# Shaping a minibinder against a DivIVA domain-containing protein

A lone tyrosine stands out in the binding site of this bacterial DivIVA domain-containing protein. It sits on a long helix that, together with a shorter helix and nearby strands, faces a 79-residue minibinder. Every structure and outcome here is computed, and none is measured.

Target sequence: MTKKIGLHIGGRRFDVDVEDDFARFLEHEMSKDFNIDGNNDLKLLLHAYVRKIHERYMQEQKIEEITKKLENLE

Starting binder: MSEEELFKHFIYLAFAEPLRKIYIELAEEYAEKAKNEKSKKKVKEYVEKSFGYLYKVAKLVPFGISPEEIVRRKKKVLQ

Computed backbone of the complex, before any changes:
């Protein structure tokens, strides 16, 4: 089941459909970093984007670590 | 890429990380349980659960390790 979530960015509205179990976390996280009821500028997005790219990089390394643990069980 | 698709890509990139973190922690917890378990039946169960959470992580975004690769590696381990 999906839910529509979005923001106003640069004076324009953008929405996506996301899974229900993700939507709850997404709404909470968006309210911390962005103005849900108003416009968000590009500088704010750039800072958030760079931080998220770094977090994703670290997560992919962790996924590989876990997968190797599972492959190396004896 | 349409503007809607670009925004969807940004949203998954920017905001999937907290949920991915939770699923990664669960995947690691079950991998450790599998490592420390003596029962072969329970080891298999924990391995399946760990890969299940890795699959959820892979499904959340259209980049990084694919859900199909997770399935492939799971089948290899469980053969």
């Amino acid at each position: 089941m999906t839910k529509k979530i979005g923001l106003h960015i640069g004076g324009r509205r953008f929405d996506v459909d996301v899974e229900d179990d993700f939507a709850r976390f997404l709404e909470h996280e968006m309210s911390k970093d962005f103005n849900i009821d108003g416009n968000n500028d590009l500088k704010l997005l750039l800072h958030a984007y760079v931080r998220k790219i770094h977090e994703r990089y670290m997560q992919e390394q962790k996924i590989e670590e876990i997968t190797k643990k599972l492959e190396n069980l004896e | 890429m349409s503007e809607e698709e670009l925004f969807k890509h940004f949203i998954y990139l920017a905001f999937a990380e907290p949920l991915r973190k939770i699923y990664i922690e669960l995947a690691e917890e079950y991998a450790e349980k599998a490592k420390n378990e003596k029962s072969k039946k329970k080891v298999k169960e924990y391995v399946e659960k760990s890969f299940g959470y890795l699959y959820k992580v892979a499904k959340l975004v259209p980049f990084g390790i694919s859900p199909e690769e997770i399935v492939r590696r799971k089948k290899k381990v469980l053969q």

Each round makes a substitution in the best design so far, and only improvements are carried forward.

## The middle of binder helix 1

Problem: Binder K21 only grazes target Q59. Is predicted binding gained or reduced with K21->R?

Solution: Neither; it is about unchanged, so K21 stays. Arginine also just brushes Q59, suggesting that this position is peripheral.

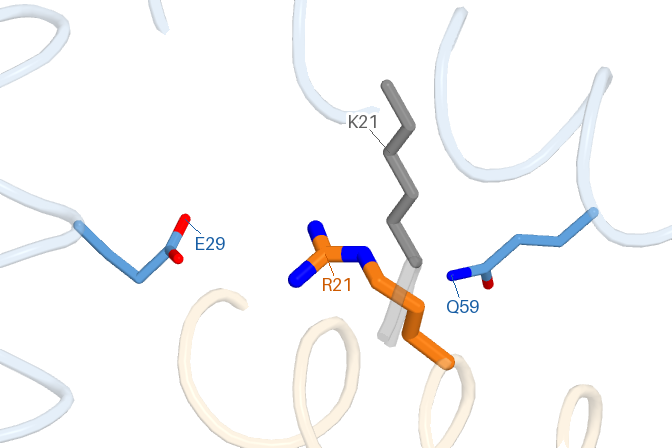
K21->R near target E29 and Q59, with the old side chain gray, the new one orange and target residues blue. Only one of the repeated predictions is pictured each time, with dashes for its possible hydrogen bonds; some don't hold up in repeat predictions, and the text doesn't count them.

Problem: Binder F15 rests against target F22 and L26. Is the F15->R variant predicted to bind worse than the best design so far?

Solution: No, it is far better, and R15 is kept. Arginine still lies against F22 and adds a salt bridge to target E19. Its long stem and charged tip probably suit a spot where an aromatic ring adjoins an acid.

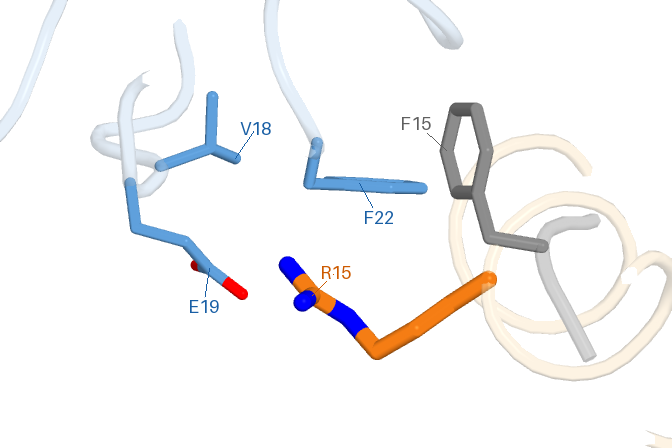
F15->R near target V18, E19 and F22, with the old binder laid onto the new pose.

## Binder helices 2 and 3

Problem: Binder R73, in helix 3, forms salt bridges with target E64 and E71 and touches T67. Which way does modelled affinity move with R73->A?

Solution: Hardly anywhere, so R73 remains. Alanine loses the bridges and scarcely reaches T67 and E71. Those charge pairs may add little because water competes for them.

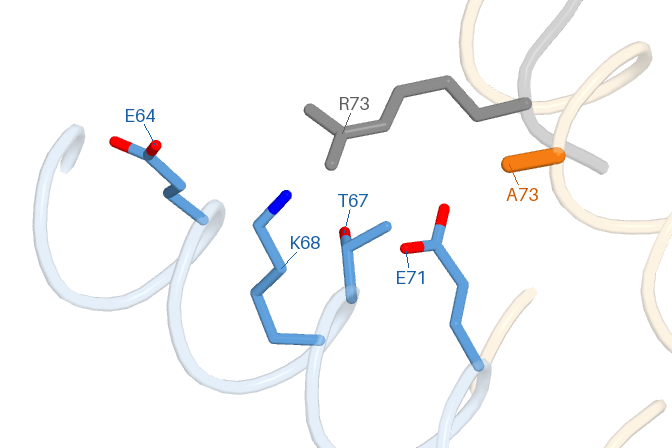
R73->A beside target E64, T67, K68 and E71.

Problem: Binder S50, in helix 2, meets target L70. Does S50->M raise or lower computed binding?

Solution: Neither, and serine stays. Methionine reaches target I66 as well as L70, but binder A27 loses I66 and binder F51 loses L70, so the changes may cancel.

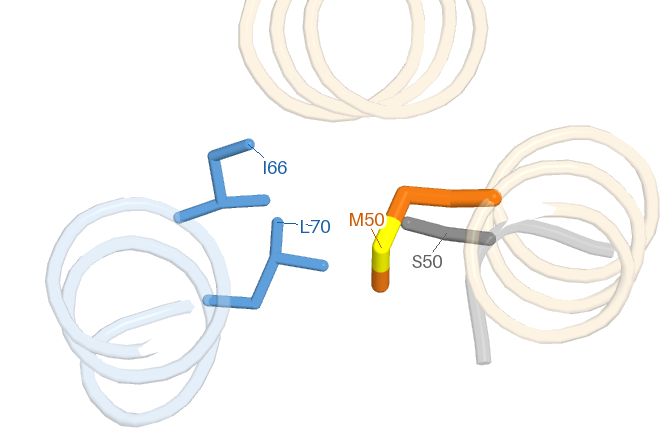
S50->M beside target I66 and L70.

Problem: Binder V77, in helix 3, leans on target L70 and E71. Is the V77->I variant expected to bind worse?

Solution: No, it is about equivalent, and valine remains. Isoleucine meets the same residues, its extra carbon apparently adding little.

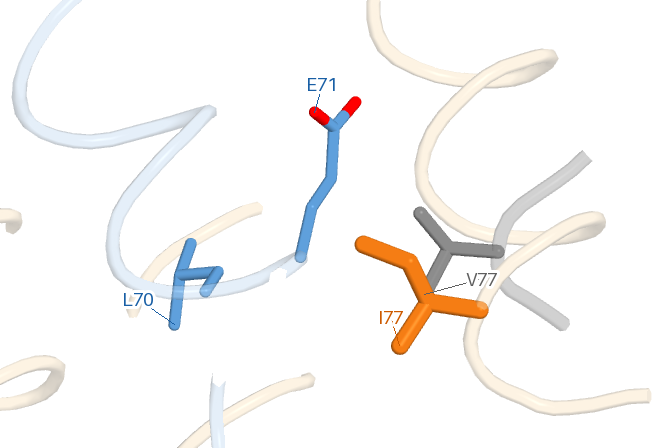
V77->I against target L70 and E71.

## Along binder helix 1

Problem: Binder E17 forms a salt bridge with target K52 but lies near the target acids E29 and E55. Which direction does predicted affinity move with E17->L?

Solution: Upward, and L17 is carried forward. Leucine nestles against target K52, E55, R56 and Q59, and its backbone hydrogen-bonds to Q59. It probably removes repulsion while covering the carbon stems of these long polar side chains.

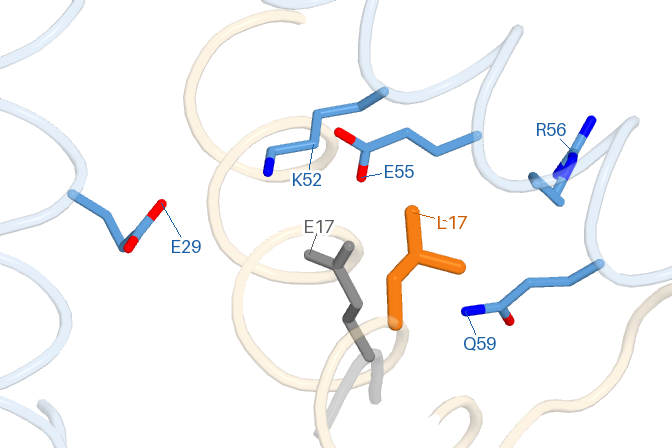
E17->L among target E29, K52, E55, R56 and Q59.

Problem: Binder F7 sits against the target strands at G6, L7, F14, D15 and V16. Is modelled binding gained or reduced with F7->A?

Solution: Greatly reduced, so F7 stays. Alanine touches only target L45, and binder E3, F10 and I11 also lose contacts. The ring seems to anchor this end of the helix.

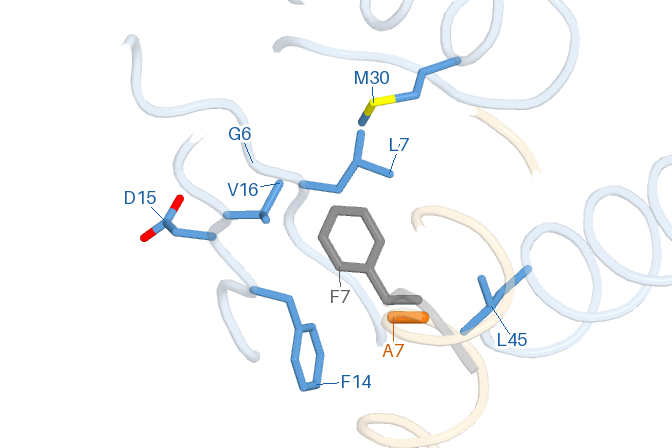
F7->A among target G6, L7, F14, D15, V16, M30 and L45.

Problem: Binder E28 forms salt bridges with target K62 and K69, touches I66 and lies near the like-charged E65. Is the E28->Q variant a weaker binder in the predictions?

Solution: No, it is comparable, and E28 is retained. Glutamine touches K62 and I66 without salt bridges. Relief from E65 may offset the lost attraction.

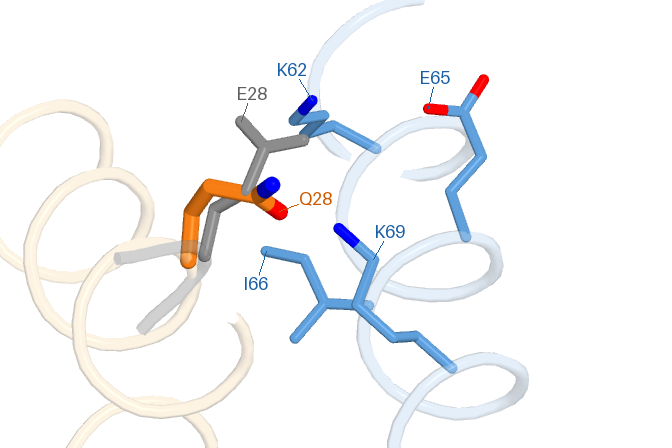
E28->Q near target K62, E65, I66 and K69.

Problem: Binder L17 lies against target K52, E55, R56 and Q59. Where does computed affinity go with L17->K?

Solution: Downward, so leucine stays. Lysine pairs with target E29 and E55 but comes close to the positive K32 and K52. In this mixed patch either charge meets repulsion, which may explain why leucine beats both glutamate and lysine.

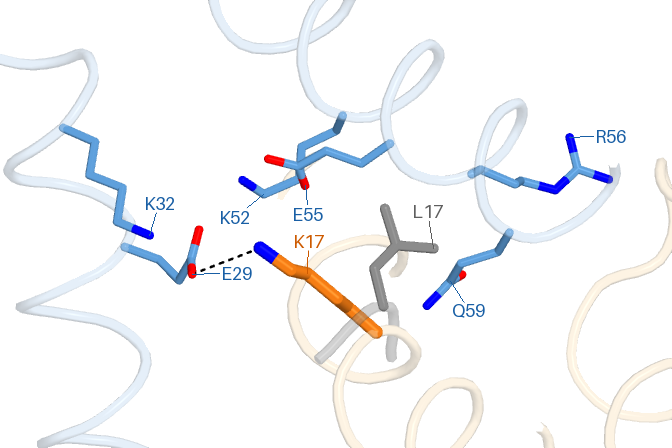
L17->K among target E29, K32, K52, E55, R56 and Q59.

Problem: Binder I24 contacts target Q59, K62 and I63. Does I24->V strengthen or weaken predicted binding?

Solution: Neither, and I24 remains. Valine lets go of Q59 but keeps K62 and I63, which appears to be enough.

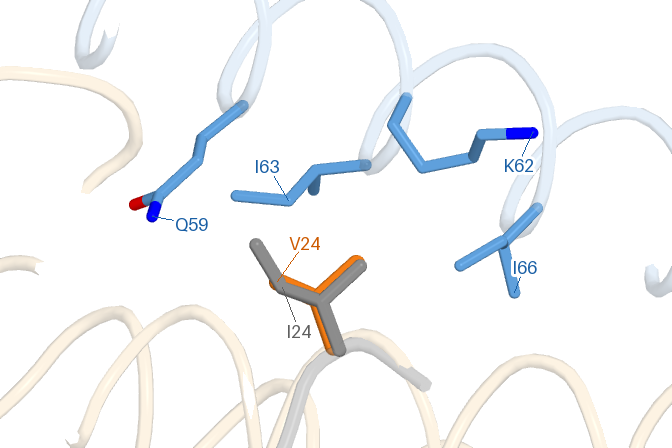
I24->V near target Q59, K62, I63 and I66.

Problem: Binder F7 presents its ring to target G6, L7, F14, D15 and V16. Is the F7->Y variant expected to bind worse than the best design so far?

Solution: Yes, it is worse, and phenylalanine stays. Tyrosine keeps those partners, adds target M30 and L45, and hydrogen-bonds to the backbone of target I5. The contacts do not explain the loss, though burying a hydroxyl may cost more than that bond repays.

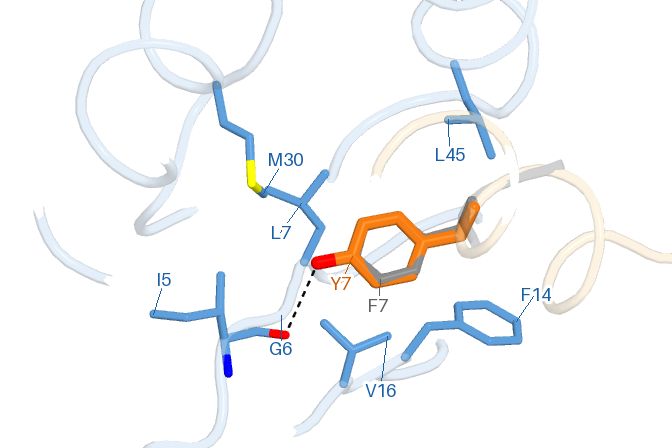
F7->Y among target I5, G6, L7, F14, V16, M30 and L45.

## The C-terminal stretch of binder helix 1

Problem: Binder A31 touches target L70. Which way does modelled affinity move with A31->L?

Solution: It holds roughly steady, so alanine remains. Leucine adds target I66 and K69, while binder E28 and E32 lose their salt bridges to K69 and binder V77 loses L70. The trade looks even.

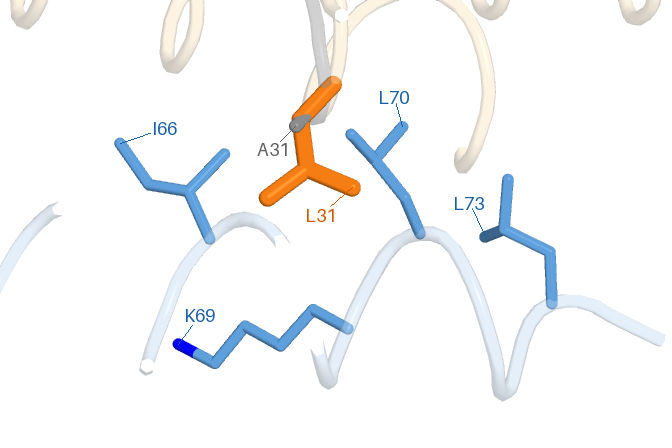
A31->L beside target I66, K69, L70 and L73.

Problem: Binder E28 pairs with target K62 and K69, resting on I66 near E65. Is computed binding gained or reduced with E28->D?

Solution: Neither, and glutamate stays. The shorter aspartate keeps the salt bridges and the I66 contact. Since glutamine also fares similarly, neither exact length nor charge seems critical here.

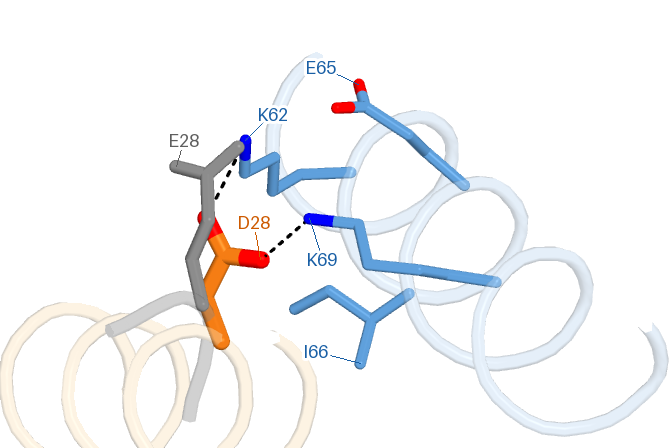
E28->D near target K62, E65, I66 and K69.

## Facing the target's shorter helix

Problem: Binder A14, in helix 1, only skims target F22, F25, L26 and K52. Is the A14->T variant predicted to bind worse?

Solution: No, it is better, and T14 is kept. Threonine settles against target L26 and E29, probably filling space that alanine leaves open.

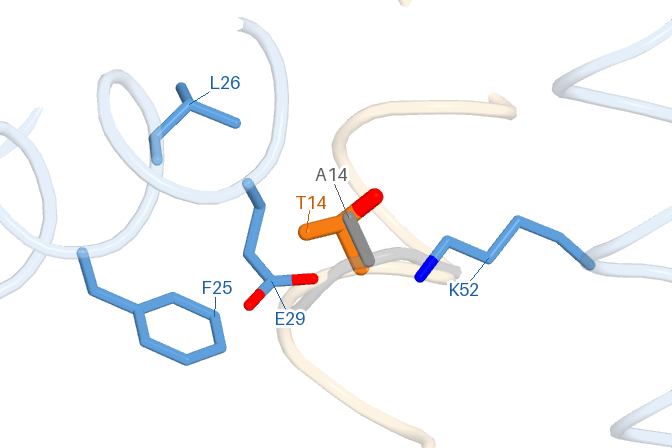
A14->T among target F25, L26, E29 and K52.

Problem: Binder R15 pairs with target E19 and lies along F22. Which direction does expected affinity take with R15->F?

Solution: Downward, so arginine remains. Phenylalanine keeps F22 but cannot form the salt bridge. This agrees with the earlier round at this position and points to E19 as the likely source of arginine's advantage.

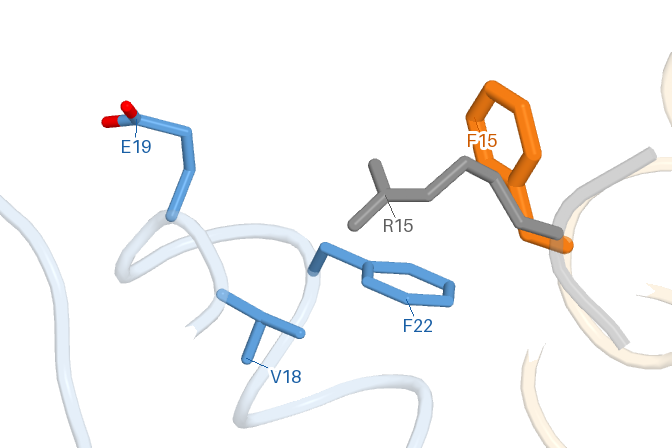
R15->F near target V18, E19 and F22.

## Binder helix 3 and the target's long helix

Problem: Binder I70 makes only glancing contact with target I63. Is predicted binding gained or reduced with I70->M?

Solution: Neither, and isoleucine stays. Methionine merely brushes target I63 and T67, while binder L54 and I65 lose contact with I63. The position seems too marginal for this swap to matter.

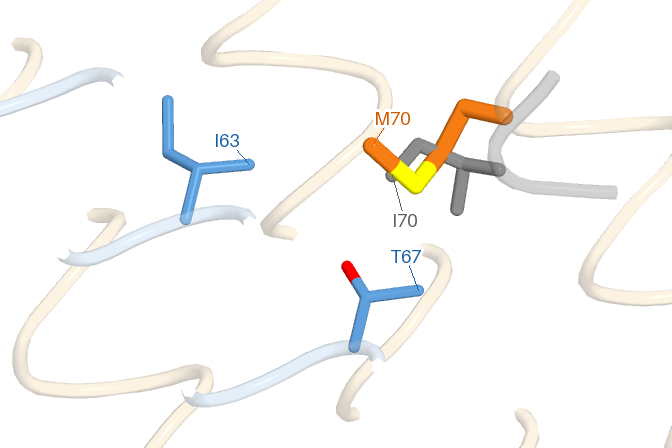
I70->M near target I63 and T67.

## The whole interface

The best design overall carries A14->T/F15->R/E17->L. It is predicted to bind far better than the start, and its interface is modelled with confidence.

Final binder: MSEEELFKHFIYLTRALPLRKIYIELAEEYAEKAKNEKSKKKVKEYVEKSFGYLYKVAKLVPFGISPEEIVRRKKKVLQ

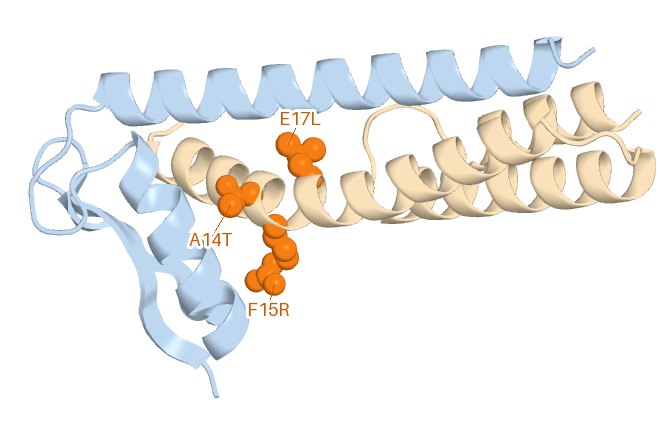
The final complex, with the target pale blue, the binder pale orange and the side chains from A14->T/F15->R/E17->L as orange spheres.

The predictions favor a binder anchored by helix 1. They prefer phenylalanine at position 7 against the target strands, threonine over alanine at 14 beside target L26 and E29, arginine at 15 to span target F22 and E19, and uncharged leucine at 17 amid the target's mixed charges. Binder L6, H9, F10 and L13 surround the site's tyrosine, target Y49, although no round tests them.

Binder positions 21, 24, 28, 31, 50, 70, 73 and 77 tolerate the substitutions tried without a predicted gain. The changes to avoid are shrinking F7 or giving it a hydroxyl, trading R15 for phenylalanine, and placing either charge at 17. On this target, a new salt bridge or hydrogen bond is best weighed against nearby like charges and the cost of burying a polar group.